# Swap by swap: a minibinder for an Ekhidna acetyltransferase

The target is a RimJ/RimL family protein N-acetyltransferase from Ekhidna.

Target sequence: MKKFYIPLSDDLITLLPMTKEHVLEMRKLSGDADVWTWYTEDLTSPDALQDWMMKRFEESQRGEKMTYAVQLNETGGIIGSSSYGHIDWEEKGIEIGWTWLGKKYIGSGINKHMKFLMLHHAFETMEIERLELRTDELNTRSRKAMEKIGAKHDGTLRNHRSTQGRKRRNTVVYSIIKSEWPEIKTTIFKEF

Starting binder: MRDFARAMRRLYRMDQPYAKAEGPERRRMARRLQRDFRQMLAGGGLTPAERRIVRRALKFYQSQ

Predicted starting complex, target first:
């Protein structure tokens, strides 16, 4: 588990195993409520961000998640977060999720770099068989992004969970399997 | 600028070998990376942003 929780880099970004210092930097971005529209928690307040940090640290210590801070290499700034979770080492299953970027980085191409680094690491280093991506059924932007990277819709979890005091959401589940990754890598990610 | 590009390439090239390495070999890789990053920090020529990035990398491998 922990041997795979290492920095992942390309020329644009580095995914860093998250530390407290990274979370302190996230305060520059987390106060914008637009960041949290589709997130399961509203991290606008400093207290909410700190609670989120502590939860992610505990989950990582228990081997349940690998949470990354996203560093923009040009500036050294921390600009968001993403995680591996729902990790099953015996069946070689994993989820990428719990992803947020500061508002100005949404739609900038950074998410595709994050996905490439995390997909590459999952399939080629961790030797995962099945990788899931999940989102709110109503999150059309996220669903299209998942489809554009070659993920296939497996189903919808009806009445799956509450988010931010809203009515319960339906969660769509997409997946990429090991046999699909070589083609996805050489076509969708051919510039990577 | 040159030292920074070298540091980023080193991180990229070492992620898979480091992740797959175990025991003494993994520790040797971590110590080599620590030495290289310390030399970059000591040598000067890094911008404040670059120095911050290299310090983060060093701190990670020191915790291994």
């Amino acid at each position: 588990m922990k041997k795979f929780y290492i920095p992942l880099s390309d020329d644009l970004i580095t995914l860093l195993p998250m530390t407290k210092e990274h979370v302190l930097e996230m305060r520059k971005l987390s106060g914008d409520a637009d960041v949290w529209t589709w997130y399961t928690e509203d991290l606008t307040s400093p207290d909410a961000l700190q609670d989120w940090m502590m939860k992610r640290f505990e989950e990582s210590q228990r081997g349940e998640k690998m949470t990354y801070a996203v560093q923009l290499n040009e500036t050294g700034g921390i600009i968001g977060s993403s995680s591996y979770g729902h990790i099953d080492w015996e069946e070689k299953g994993i989820e990428i999720g719990w992803t947020w970027l500061g508002k100005k980085y949404i739609g900038s191409g950074i998410n595709k770099h994050m996905k490439f680094l995390m997909l590459h690491h999952a399939f080629e280093t961790m030797e995962i068989e099945r990788l899931e991506l999940r989102t709110d059924e109503l999150n059309t932007r996220s669903r299209k992004a998942m489809e554009k990277i070659g993920a296939k819709h497996d189903g919808t979890l009806r009445n799956h969970r509450s988010t931010q005091g809203r009515k319960r959401r339906n969660t769509v589940v997409y997946s990429i399997i090991k046999s699909e990754w070589p083609e996805i890598k050489t076509t969708i990610f051919k510039e990577f | 600028m040159r030292d920074f590009a070298r540091a980023m390439r080193r991180l990229y090239r070492m992620d898979q070998p480091y992740a797959k390495a175990e025991g003494p070999e993994r520790r040797r890789m971590a110590r080599r990376l620590q030495r290289d990053f310390r030399q970059m920090l000591a040598g000067g020529g890094l911008t404040p942003a670059e120095r911050r990035i290299v310090r983060r990398a060093l701190k990670f491998y020191q915790s291994q």

Every structure and binding effect here comes from computation rather than experiment.

## Step 1

Problem: Do Q16N, K59S and F60D weaken or strengthen predicted binding?

Solution: They weaken it sharply, leaving no reliable pose. In the parent sequence, Gln16 hydrogen-bonds to target Glu124 and Thr125, Lys59 pairs with target Glu21, and Phe60 rests on target Ile6, Pro7 and Pro17. Aspartate probably suits that greasy patch poorly.

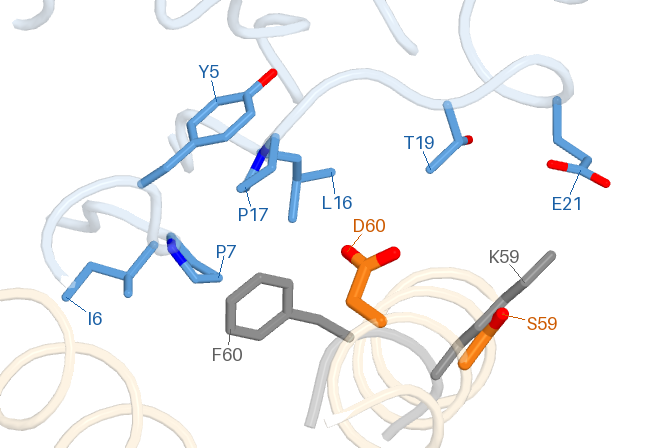
F60D and K59S overlaid on the parent's pose near target Ile6, Pro7, Pro17 and Glu21, with old side chains gray, new ones orange and target residues blue. Dashes in these pictures mark polar contacts in a single prediction; the discussion ignores those that don't recur across predictions.

## Step 2

Problem: Is the R2T, L11Y, G45L variant a predicted downgrade?

Solution: No, an upgrade, and it becomes the parent sequence. None of the new residues touches the target steadily. The benefit may be indirect: in the binder's first helix, Arg9 gains a salt bridge to target Asp11, and Asp15 a hydrogen bond to target Ser9's backbone.

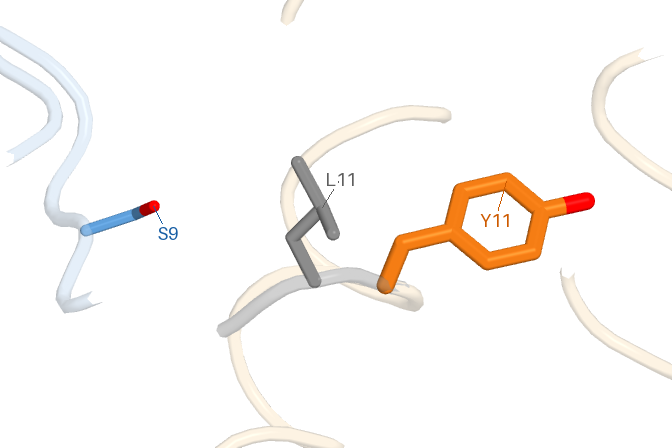
L11Y beside target Ser9.

## Step 3

Problem: Is modelled binding preserved, improved or reduced following D15S and R56S?

Solution: Greatly reduced. Binder Ser15 loses the bond to target Ser9. In the binder's third helix, Arg56 pairs with target Glu25, hydrogen-bonds to Gln71 and Gly76, and leans on Ile78. The much shorter serine only packs against target Leu16.

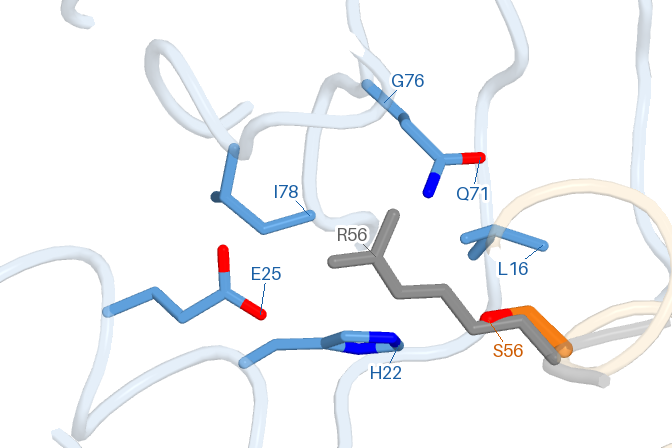
R56S among target Leu16, Glu25, Gln71, Gly76 and Ile78.

## Step 4

Problem: Do Y12L, Q16E, E22D and R56Q loosen or tighten the predicted association?

Solution: They loosen it greatly. Binder Leu12 cannot keep tyrosine's hydrogen bond to target Asn73, and Glu16 loses the bond to target Thr125. Neutral Gln56 reaches target His22 but forfeits the Glu25 salt bridge. Binder Asp22 still pairs with target Lys3.

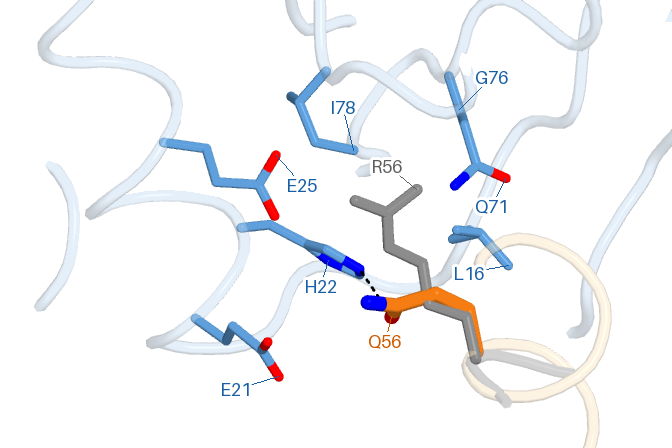
R56Q near target Leu16, His22 and Glu25.

## Step 5

Problem: Do Y12L and D36V bring a gain in predicted affinity?

Solution: No, a large loss. Binder Leu12 keeps contact with target Ser9 but loses Asp10 and Asn73. Binder position 36 has no steady contact either way, so the missing tyrosine is the likelier cause.

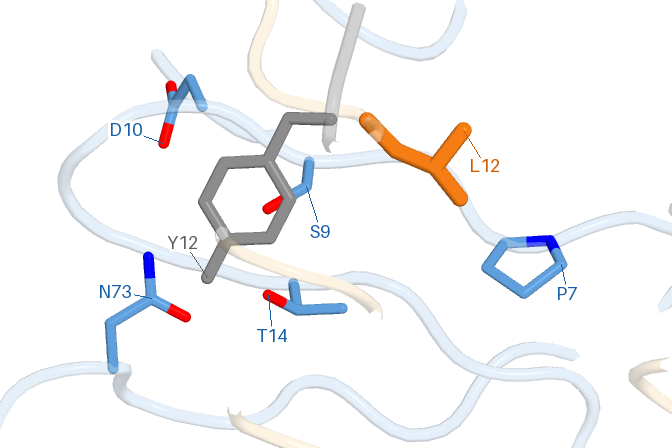
Y12L near target Ser9, Asp10 and Asn73.

## Step 6

Problem: Do D15S and I53V weaken or strengthen computed binding?

Solution: They strengthen it, and both carry forward. The smaller Val53 exchanges target Gly76 for Gln71 while keeping Asn73. Binder Ser15 loses its bond to target Ser9, but binder Met8 gains one through its backbone, suggesting that the first helix settles differently.

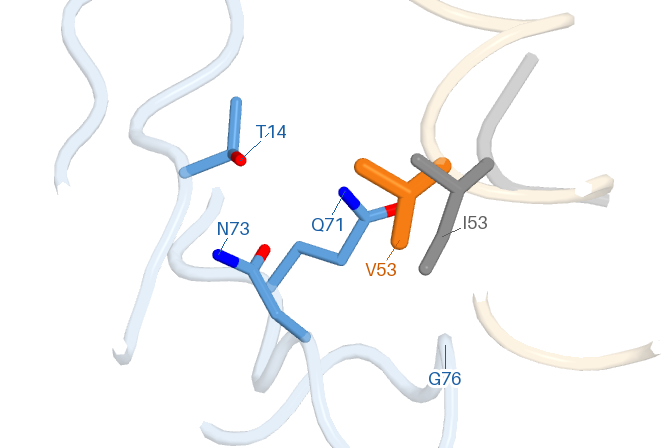
I53V among target Gln71, Asn73 and Gly76.

## Step 7

Problem: Should we expect F4V, A5S and S15D to be a downgrade?

Solution: Yes, a steep one. Binder Ser5 adds a hydrogen bond to target Asp11, but Val4 loses a faint touch on target Asn73, and Asp15 does not recover its bond to target Ser9. Binder Met8, Arg9 and Tyr12 each lose a contact, possibly through a helix shift.

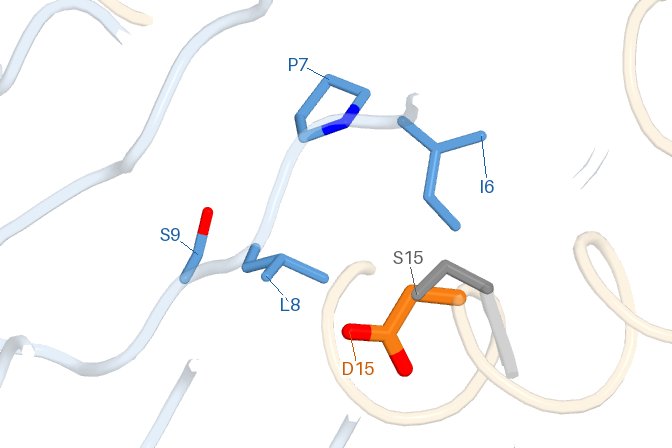
S15D beside target Ile6, Pro7, Leu8 and Ser9.

## Step 8

Problem: Do Q16E and R56S preserve, improve or reduce predicted binding?

Solution: They reduce it greatly. Binder Ser56 holds target Leu16 and Gln71 but loses Glu25, Gly76 and Ile78. Binder Glu16 gives up the hydrogen bond to target Thr125, and its charge may be unwelcome near target Glu124.

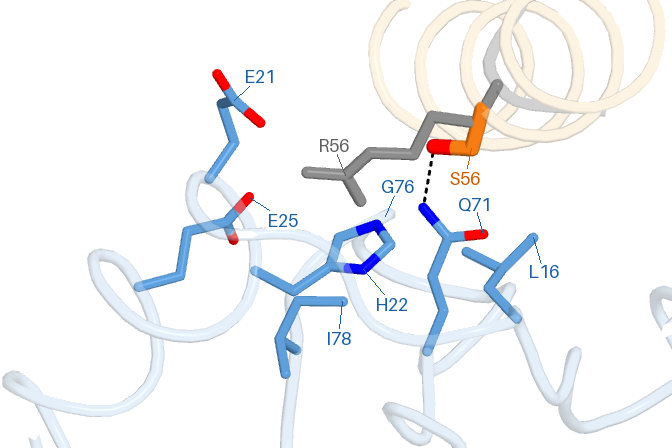
R56S near target Leu16, Glu25 and Gln71.

## Step 9

Problem: Do Y18R, K20N, A49S and Y61F weaken or strengthen the modelled association?

Solution: They weaken it severely, and no dependable pose emerges. In the parent sequence, these binder positions touch target Ile6, Glu124 and Thr125, Thr75, and Pro7, respectively. Replacing the Tyr18 ring with a charge may hurt, but the four effects cannot be separated.

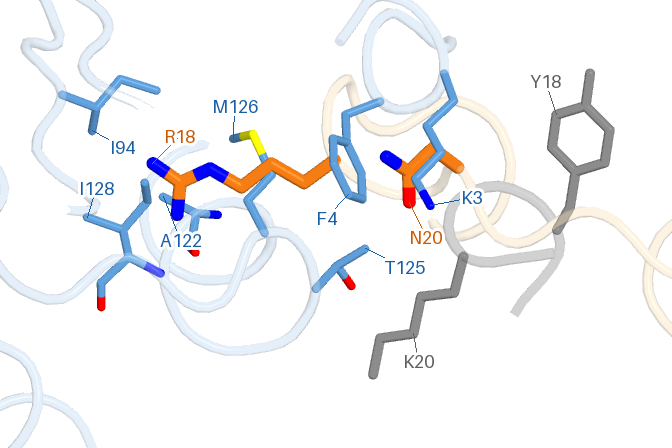
K20N and Y18R overlaid on the parent's pose near target Lys3, Phe4 and Thr125.

## Step 10

Problem: Do Y12L, K20R, L33A and D36E raise predicted affinity?

Solution: No, they lower it. In this parent sequence, Tyr12 packs against target Leu8, Ser9, Leu117 and His120 and hydrogen-bonds to His120 and His121. Leucine only grazes Ser9. Binder Arg20 keeps the bond to target Glu124 but loses Thr125, while positions 33 and 36 make no steady contact.

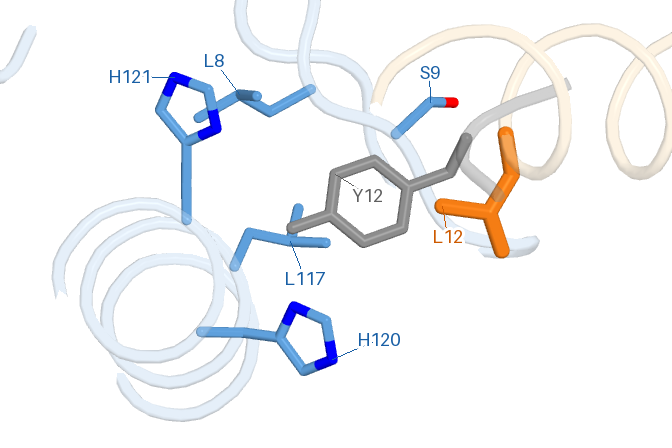
Y12L near target Ser9, Leu117, His120 and His121.

## Step 11

Problem: Are A5Y, Y12W, A49H and R52Q expected to weaken or strengthen binding?

Solution: To weaken it greatly. Binder Trp12, bulkier and lacking tyrosine's hydroxyl, retains only target Ser9, and Tyr5 loosens the contact with target Asp11. Binder His49 adds a hydrogen bond to target Thr75, while Gln52 makes only glancing contacts.

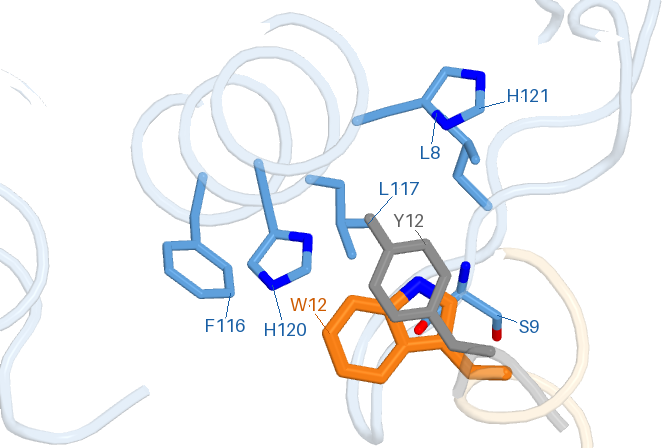
Y12W near target Ser9, Leu117, His120 and His121.

## Step 12

Problem: Is the Y12L, K20R, R56S, A57L variant a computed downgrade?

Solution: No, an upgrade, and all four swaps join the parent sequence. Binder Leu57 reaches target Pro7 and Thr14, which alanine did not, and Arg20 now forms a salt bridge with target Glu127. Binder Tyr11 also gains a hold on target Pro7.

Binder Leu12 and Ser56 still shed contacts, so the gains presumably outweigh those losses. A57L is the only swap absent from earlier losing variants, which makes it a plausible contributor, though it is never tested alone.

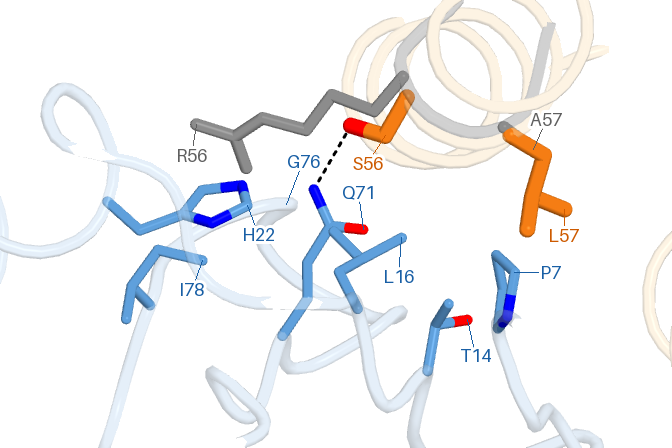
R56S and A57L near target Pro7, Thr14, Leu16 and Gln71.

## Step 13

Problem: Is predicted binding preserved, improved or reduced after A5P, E50L, L57F and F60H?

Solution: Sharply reduced. Binder Leu50 gains packing against target Asn73, and Phe57 against target Ser9, but the more polar His60 loses target Ile6. Proline at binder position 5 may also disturb the first helix.

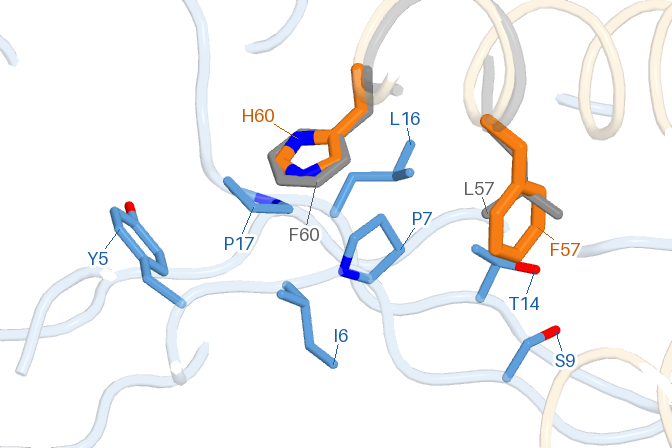
F60H and L57F near target Ile6, Pro7, Ser9, Thr14 and Pro17.

## Step 14

Problem: Do M8Q, L33A and R52H loosen or tighten the computed association?

Solution: They loosen it. Binder Arg52 now makes the salt bridge to target Glu25 that Arg56 once supplied. Histidine, shorter and mostly neutral, loses it and settles against target Thr75 and Gly76. Binder positions 8 and 33 have little or no contact either way.

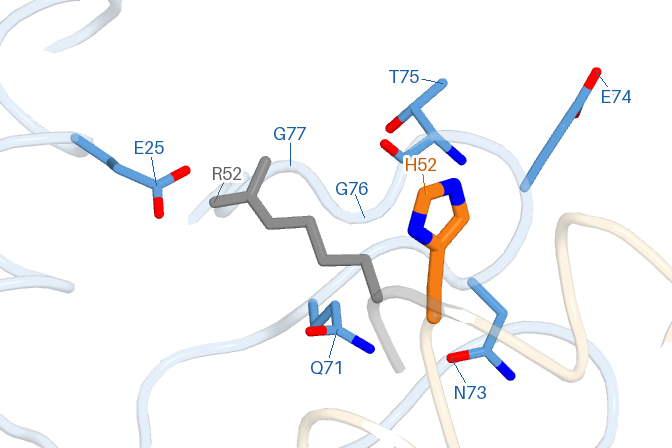
R52H near target Glu25, Thr75 and Gly76.

## Step 15

Problem: Do R52F, S56L and Y61R bring a predicted affinity gain?

Solution: No, a large drop, with no trustworthy pose. Phenylalanine cannot form a salt bridge with target Glu25, leucine lacks serine's hydroxyl for target Gln71, and arginine replaces a ring resting on target Pro7. Any of these could contribute.

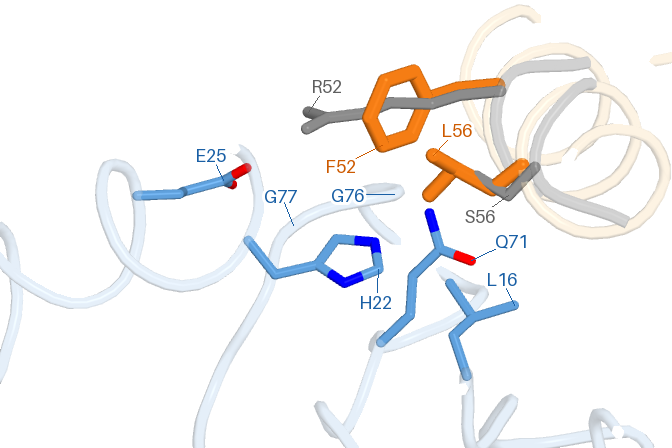
R52F and S56L overlaid on the parent's pose near target Leu16, Glu25, Gln71 and Gly76.

## What this target wants

The best design comes from step 12. It carries R2T, L11Y, Y12L, D15S, K20R, G45L, I53V, R56S and A57L, and is predicted to bind far better than the start, with a confidently modelled interface.

Final binder: MTDFARAMRRYLRMSQPYARAEGPERRRMARRLQRDFRQMLAGGLLTPAERRVVRSLLKFYQSQ

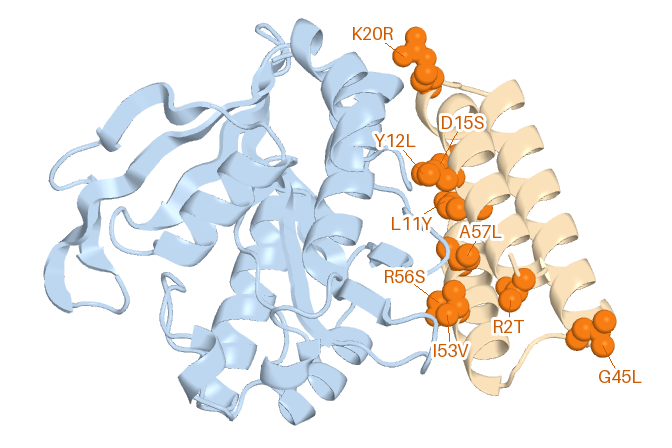
The final complex, with the target pale blue, the binder pale orange and side chains that differ from the start as orange spheres.

The predictions favor hydrophobic and aromatic cover for the target's Ile6, Pro7, Thr14 and Pro17, supplied by binder Tyr11, Tyr18, Leu57, Phe60 and Tyr61. They also favor complementary charges: binder Arg9, Arg20 and Arg52 meet target Asp11, Glu127 and Glu25, while binder Glu22 meets target Lys3. Neutral binder Gln16 hydrogen-bonds to target Glu124's backbone, and compact Val53 and Ser56 fit against target Gln71.

They disfavor polar or charged replacements for binder Phe60, glutamate at position 16, and leaving target Glu25 without an arginine partner. Binder Tyr12 and Arg56 appear replaceable only when new contacts compensate. Because every step combines swaps, each of these preferences remains an inference.